# Shaping a nanobody against a RelE/StbE family toxin

A tryptophan on a strand near the N-terminus marks this site on the target, a RelE/StbE family addiction module toxin from Pseudomonadota. Beside it, helices display hydrophobic side chains bordered by glutamates. All structures and outcomes here are computed, not measured.

Target sequence: MTPVWTPRALEDIAEVISYLAAENLQAADDLLARSLDLVEGTLVSQPNVGRPGRVEGTREAVVSPSYILVYRVTAHQIEILAFRHTSRLWPDQF

Starting nanobody: QVQLQESGGGLVQAGGSLRLSCAASGHTSSINSVGWFRQAPGKEREFVGAINLRYSILSYADSVKDRFTISRDNAKNTVYLEMNNLKPEDTAVYYCAAAVKDDLLILIQENYDYWGQGTQVTVSS

The predicted pose of the binder on its target:
Amino acid sequence: MTPVWTPRALEDIAEVISYLAAENLQAADDLLARSLDLVEGTLVSQPNVGRPGRVEGTREAVVSPSYILVYRVTAHQIEILAFRHTSRLWPDQF
Amino acid sequence: QVQLQESGGGLVQAGGSLRLSCAASGHTSSINSVGWFRQAPGKEREFVGAINLRYSILSYADSVKDRFTISRDNAKNTVYLEMNNLKPEDTAVYYCAAAVKDDLLILIQENYDYWGQGTQVTVSS
């Protein structure tokens, strides 16, 4: 299965990483590394490891206590839909 | 310096397929991302899809996902855009671009440092 990131998901993680890098470059690097390990390692090998998502048809995997990754599993891909802080309000659909 | 050359454009009927190539030469080890953009006459240039080569991150515009696929051949310093189920609205000049910055902002055309001259894709109905 091939991971593919939606434009939304890339904008999400890029914004978070940029914000963290301004305060603590190591924290930004660590979060990016954890996120990539989750996507390319865990989700590729175990696509259903995340919990059923708040939005229908999605799943959620924890990156860290503060961030989750919203994704969808299709026949040939894992689609990364969003990268969100755990306290954010959620849309009706992605 | 990095030079980019697109190839593979042409005329194709709706529903057809084309594969574009973006061949890089020069200081290619500095390239972290390759993006595909397109511009139809009278319209602004728009994002089609991109690959971050360091992290193997792929992203596509919603209008082309499920129809377009980006792949790479590192030995040839070439990135491909496979375009399937082409529609008249896909008619445009297609550009590849390379970014040397080590970041995730692969959707933003202003973050790309080097650009090819473009290749015309025309999809007839």
């Amino acid at each position: 299965m091939t991971p593919v990131w939606t434009p939304r998901a890339l904008e999400d993680i890029a914004e978070v990483i940029s914000y963290l890098a301004a305060e603590n470059l190591q924290a930004a690097d660590d979060l990016l590394a954890r996120s990539l390990d989750l996507v390319e390692g865990t989700l590729v090998s175990q696509p259903n490891v995340g919990r059923p998502g708040r939005v229908e048809g999605t799943r959620e995997a924890v990156v860290s206590p503060s961030y989750i990754l919203v994704y969808r599993v299709t026949a040939h891909q894992i689609e990364i839909l969003a990268f969100r802080h755990t306290s954010r309000l959620w849309p009706d659909q992605f | 310096q990095v030079q980019l050359q697109e190839s593979g454009g042409g005329l194709v009927q709706a529903g057809g397929s084309l594969r574009l190539s973006c061949a890089a030469s020069g200081h290619t080890s500095s390239i972290n991302s390759v993006g595909w953009f397109r511009q139809a006459p009278g319209k602004e240039r728009e994002f089609v899809g991109a690959i971050n080569l360091r992290y193997s991150i792929l992203s596509y515009a919603d209008s082309v996902k499920d129809r377009f696929t980006i792949s790479r051949d590192n030995a040839k310093n070439t990135v491909y855009l496979e375009m399937n189920n082409l529609k008249p609205e896909d008619t445009a000049v297609y550009y590849c671009a390379a970014a040397v910055k080590d970041d995730l902002l692969i959707l933003i055309q202003e973050n790309y440092d080097y650009w090819g001259q473009g290749t015309q894709v025309t999809v007839s109905s």

Numbering runs sequentially along each chain, without an antibody scheme. The binder's CDR2 meets the target strand at W5 and reaches the helical residues L10, L32 and L36, while CDR3 lies against target P7, L10, E11 and A14. Each step mutates the parent, meaning the best design so far.

## Step 1: L58K

The predicted outcome of L58K for engagement of the target is a large loss. In the parent, CDR2 residue L58 makes a backbone-to-backbone hydrogen bond with target W5, but the variant has no reliable pose. Lysine has the same backbone groups, so that bond alone does not explain the result. The parent stays.

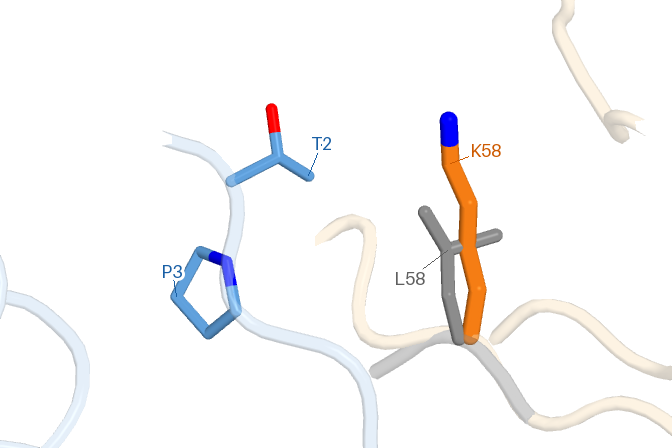
L58K laid onto the parent's pose near target T2 and P3, with the old side chain gray, the new one orange and target residues blue. Each close-up shows one of several predicted models, with close polar atoms joined by dashes; the text goes by what most predictions agree on, which may be fewer bonds.

## Step 2: S59N and L104F

The S59N and L104F variant, set against the parent, is predicted to be a much weaker binder. Binder S59 hydrogen-bonds to the backbone of target W5 and touches L10, while L104 in CDR3 rests on target A14. Both replacements are bulkier and may crowd the interface, but the variant cannot be placed with confidence and their effects cannot be separated. Neither is kept.

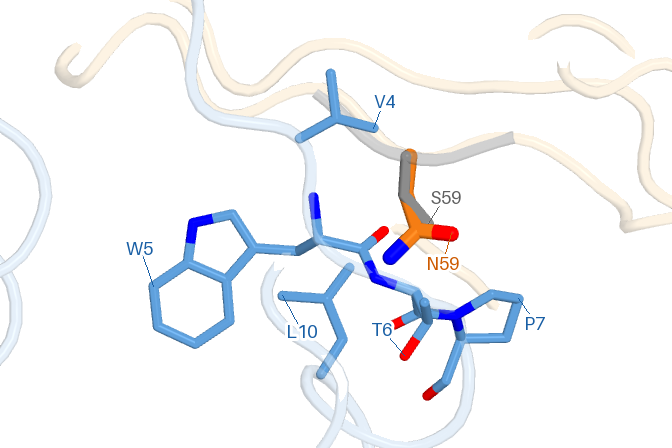
S59N overlaid on the parent's pose, with target V4, W5, T6, P7 and L10.

## Step 3: Y55P and L107V

Computed affinity after Y55P and L107V stands above that of the parent. In CDR2, proline keeps the tyrosine's contact with target L36 but gives up L32. In CDR3, the shorter valine stays on target P7 and lets go of E11.

Elsewhere, framework residues F47 and K65 gain packing against target P7 and E79 respectively, while binder I57 leaves target L36 and binder L105 leaves target A14. This suggests a small shift in how the binder sits, without showing which mutation helps. Both are carried forward.

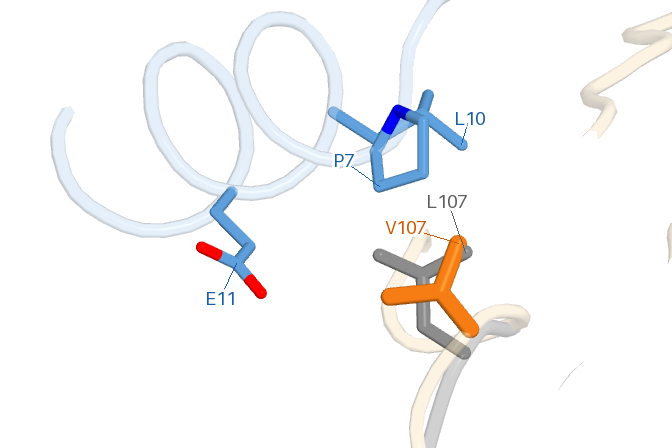
L107V beside target P7, L10 and E11.

## Step 4: P55E and L58T

Two changes are made to the binder, P55E and L58T, and the predicted outcome for binding is a steep decline. The parent's P55 touches target L36, and its L58 pairs with the backbone of target W5. The variant has no dependable pose. Glutamate may be poorly suited to a spot near the target's hydrophobic L36 and acidic E40, though threonine could equally be responsible. Both are dropped.

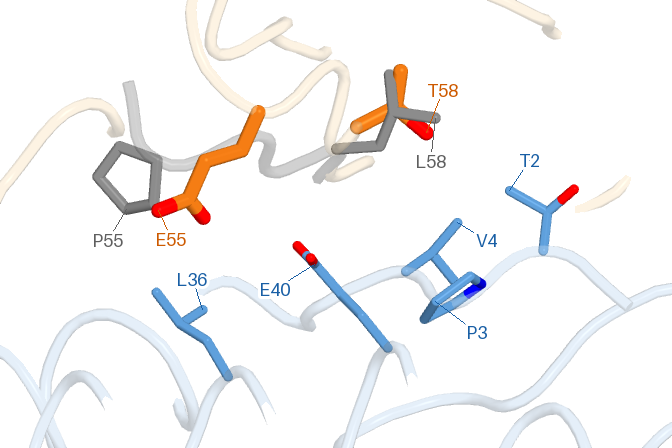
P55E and L58T superimposed on the parent's pose, with target T2, P3, V4, L36 and E40.

## Step 5: L58N and S59W

With the parent as the baseline, L58N with S59W sharply lowers modelled affinity. These neighbouring binder positions both hydrogen-bond to target W5 in the parent, and the variant's placement is uncertain. A tryptophan may not fit where a small serine approaches the target backbone, but its effect is mixed with that of L58N. The parent is retained.

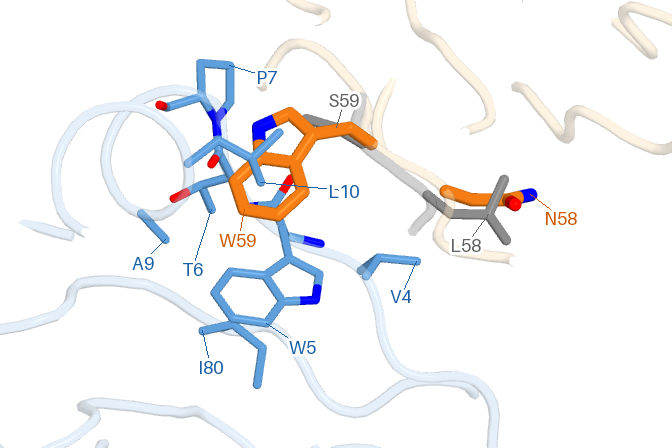
L58N and S59W laid onto the parent's pose, among target residues including W5, P7, L10 and I80.

## Step 6: L58N and I106V

L58N and I106V on the binder send predicted binding far below the parent's. In the parent, CDR3 residue I106 sits against target L10, and valine would offer one carbon less to that hydrophobic contact. Asparagine at binder position 58 favors strand geometry less than leucine does, which might disturb the pairing with target W5. Without a trustworthy pose these remain guesses, and neither mutation is kept.

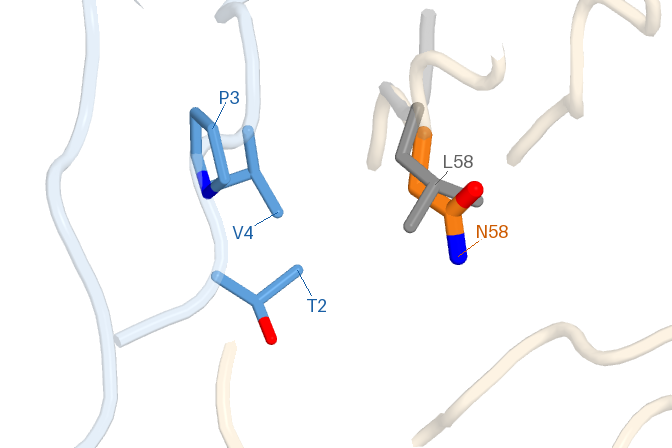
L58N overlaid on the parent's pose near target T2, P3 and V4.

## Step 7: S59Y and L104V

The computed outcome of S59Y and L104V for target engagement is a heavy loss. The parent's S59 bonds to the backbone of target W5, while its L104 only grazes target L10, I13, A14 and L32. No convincing pose emerges for the variant. Tyrosine retains a hydroxyl, but probably holds it too far out to replace serine's, and the shorter valine may also contribute. The parent stands.

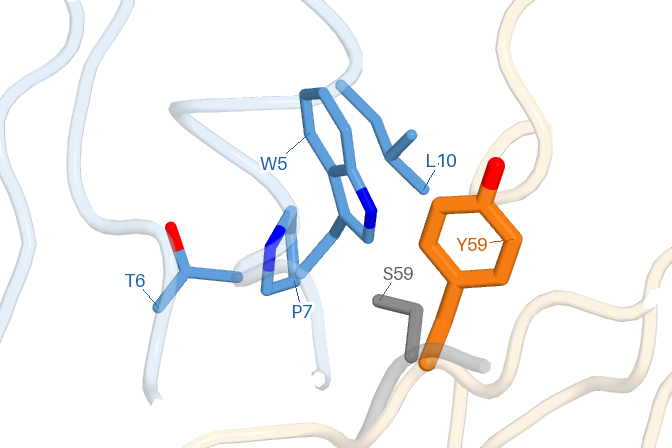
S59Y superimposed on the parent's pose, with target W5, T6, P7 and L10.

## Step 8: S59R

Set against the parent, the S59R variant is expected to be a far weaker binder. This time binder position 59 changes alone, and that is enough to leave the pose unresolved. The likely reason is that a long, charged arginine can neither fit the serine's space nor reproduce its hydrogen bond to target W5. Serine stays.

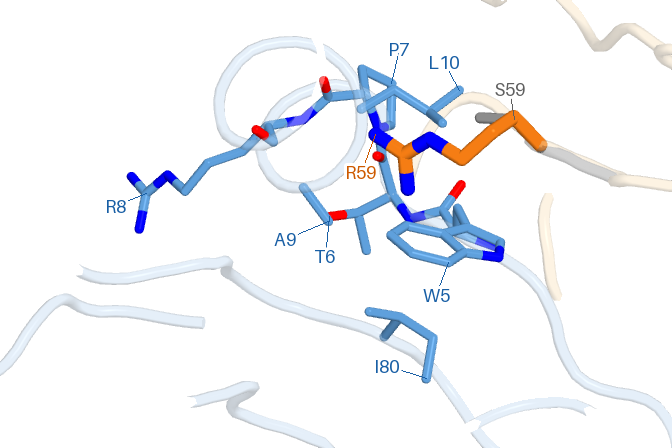
S59R laid onto the parent's pose, with target W5 through L10 and I80.

## Step 9: S56L

Predicted affinity after S56L stands about level with that of the parent. In CDR2, S56 only brushes target E40, whereas leucine reaches target T2. Meanwhile binder K65 loses its packing against target E79. The gain and loss may offset each other, a reminder that a new contact need not improve the whole interface. S56L is not adopted.

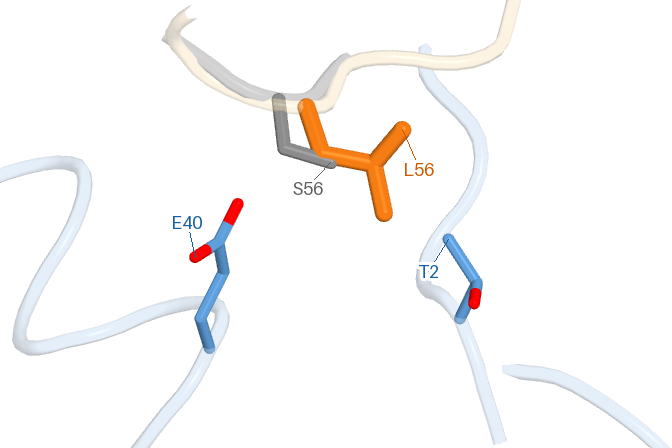
S56L with target T2 and E40.

## Step 10: P55Y

The binder receives P55Y, and the modelled outcome for binding is an improvement. The restored tyrosine spans target L32 and L36, where proline reaches only L36. Binder I57 also regains target L36, and binder L105 regains target A14. A broad aromatic ring plausibly covers this leucine patch better than proline does.

This variant becomes the parent. It differs from the start only by L107V, so the gain in step 3 appears to come from valine, despite the proline.

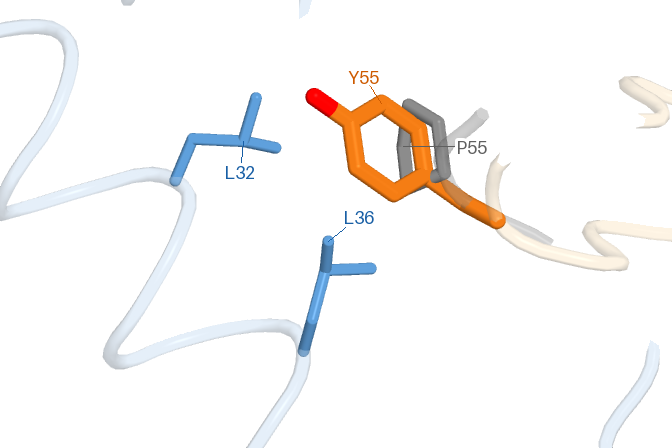
P55Y beside target L32 and L36.

## Step 11: S56G and D103S

Taking the new parent as the baseline, S56G with D103S greatly lowers predicted affinity. Binder position 56 loses its faint touch on target E40, and position 103 in CDR3 has no lasting target contact before or after. The contacts do not explain so large a drop, although altered loop shape or flexibility might. Both mutations are discarded.

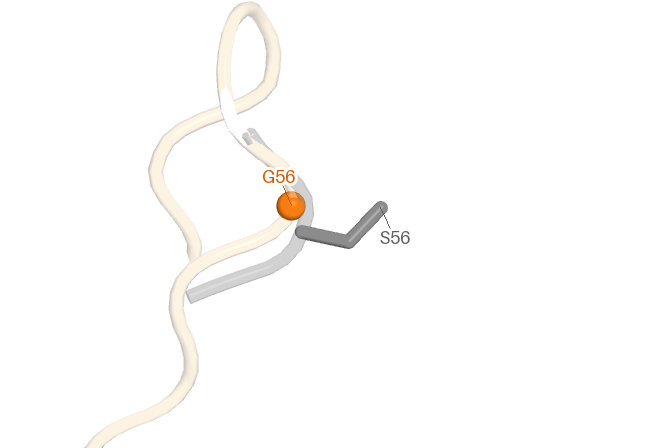
S56G, with no target residue close enough to be drawn.

## Step 12: S56D and L105I

With S56D and L105I on the binder, computed binding is far down on the parent's. The variant lacks a credible pose. Aspartate would put a negative charge near target E40, and isoleucine would move the side-chain branch closer to the backbone where binder L105 meets target A14. Repulsion, poorer fit or both could be at work. The parent is unchanged.

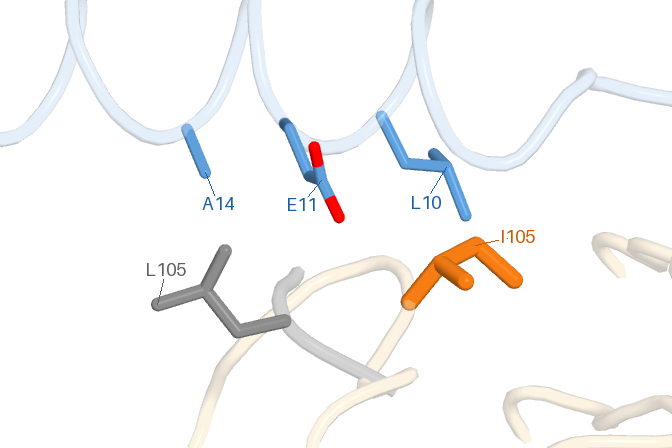
L105I overlaid on the parent's pose, with target L10, E11 and A14.

## Step 13: D103S

The expected outcome of D103S alone for engagement of the target is a loss. Neither aspartate nor serine makes a steady contact with the target, so the effect is presumably indirect, perhaps through the conformation of CDR3. The drop is smaller than in step 11, suggesting that S56G adds a cost of its own there. The binder keeps D103.

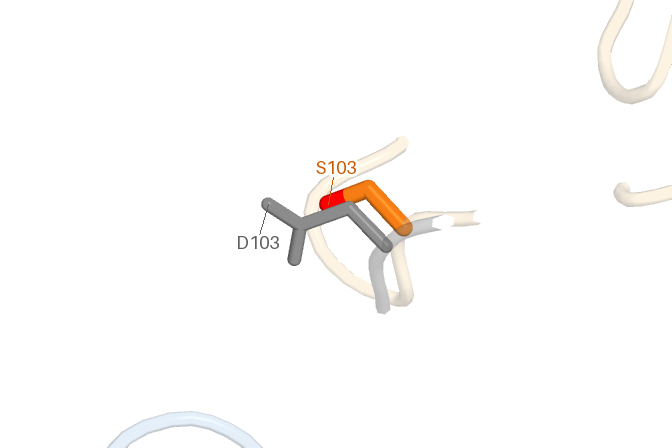
D103S, with no target residue near enough to appear.

## Step 14: I106A

The I106A variant, compared with the parent, is modelled as a much weaker binder. Alanine removes most of the side chain that lies against target L10, and the binder no longer settles into a clear pose. This single mutation suggests that hydrophobic bulk at position 106 helps anchor CDR3 on the helix. Isoleucine is retained.

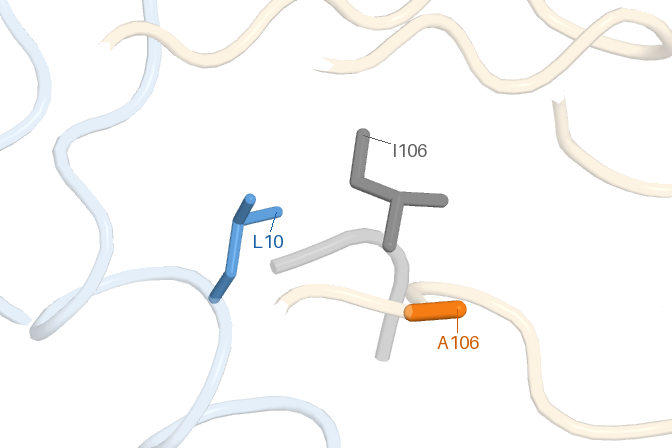
I106A beside target L10.

## Step 15: S56N and V107H

Predicted affinity after S56N and V107H stands far above that of the parent. Binder N56 skims target E40, much as serine does. Binder H107 keeps valine's contact with target P7 and adds both packing and a hydrogen bond to E11, while binder I57 loses its contact with target L10.

Histidine seems well matched to this spot, offering a flat ring to the proline and a polar nitrogen to the glutamate. The contacts point toward H107, but neither mutation is tested alone, so the gain belongs to the pair. Both enter the parent.

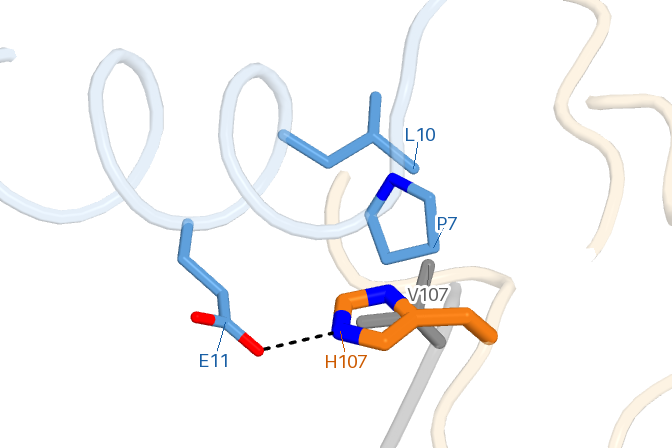
V107H with target P7, L10 and E11.

## Step 16: S59G

The binder is changed by S59G, and the computed outcome for binding is a decline. Glycine loses the hydrogen bond to the backbone of target W5 and retains only a slight touch, while binder D66 comes close to the similarly charged target E79. Since glycine adds no bulk, the result suggests that serine's hydroxyl matters as well as its small size. S59 remains.

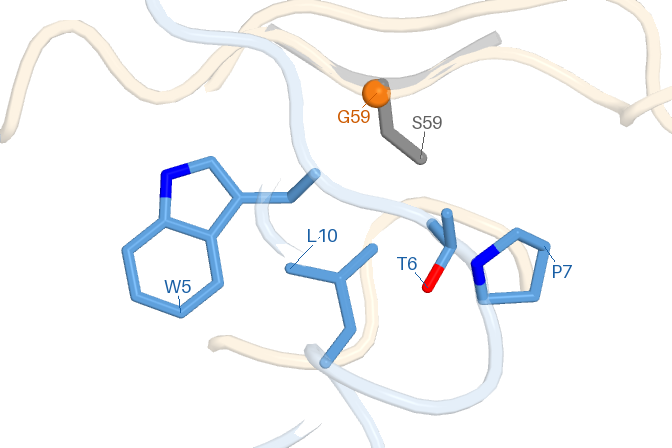
S59G with target W5, T6, P7 and L10.

## Step 17: N56T and L58R

Relative to the parent, N56T with L58R keeps predicted affinity roughly at baseline. Binder T56 still just reaches target E40, and binder R58 preserves the backbone hydrogen bond with target W5. Position 58 can therefore hold a positive charge in this setting, despite the result for L58K. The side chain and the surrounding sequence both differ, and the contacts do not say which matters. The parent is kept.

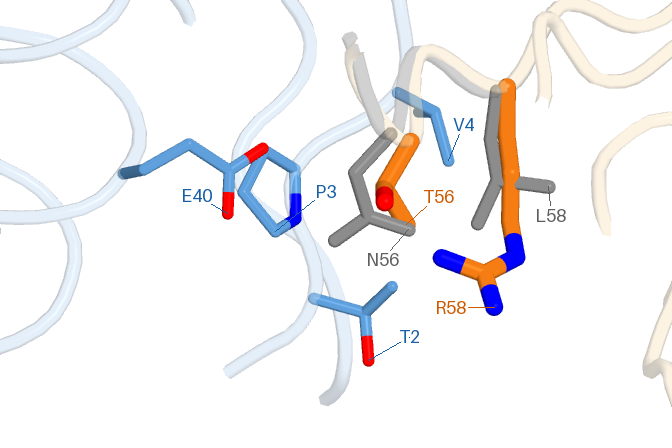
N56T and L58R with target T2, P3, V4 and E40.

## The final design and what the target wants

The best design is the one from step 15: QVQLQESGGGLVQAGGSLRLSCAASGHTSSINSVGWFRQAPGKEREFVGAINLRYNILSYADSVKDRFTISRDNAKNTVYLEMNNLKPEDTAVYYCAAAVKDDLLIHIQENYDYWGQGTQVTVSS

It differs from the start by S56N and L107H, has a confidently modelled interface and is predicted to bind far better.

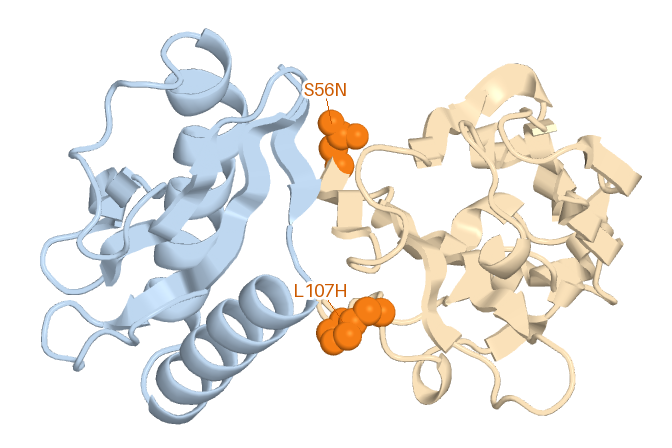
The whole final complex, with the target pale blue, the binder pale orange and the side chains changed by S56N and L107H as orange spheres.

Along the target strand, the predictions favor a backbone hydrogen bond from binder position 58 to target W5, with serine beside it at 59. Every variant replacing that serine fares worse. Leucine is the safest choice at 58, where arginine is tolerated once but variants with lysine, threonine or asparagine fare badly. The binder framework adds F47 on target P7, Y60 on target V4 and a salt bridge from K65 to target E79, although K65 also lies near the positive target R72.

On the helices, the predictions favor hydrophobic coverage. Binder Y55 covers target L32 and L36, binder I57 bridges target W5 and L36, binder I106 meets target L10, and binder L104 and L105 both reach target A14. At binder position 107, valine does better than leucine, and histidine, paired with N56, does best, touching target P7 while hydrogen-bonding to E11.

Binder position 56 accepts several neutral side chains, though the pairs containing glycine or aspartate there fare poorly. Above all, the predictions advise against enlarging S59 or removing its hydroxyl, trimming I106, or treating D103 as dispensable because it makes no steady contact with the target.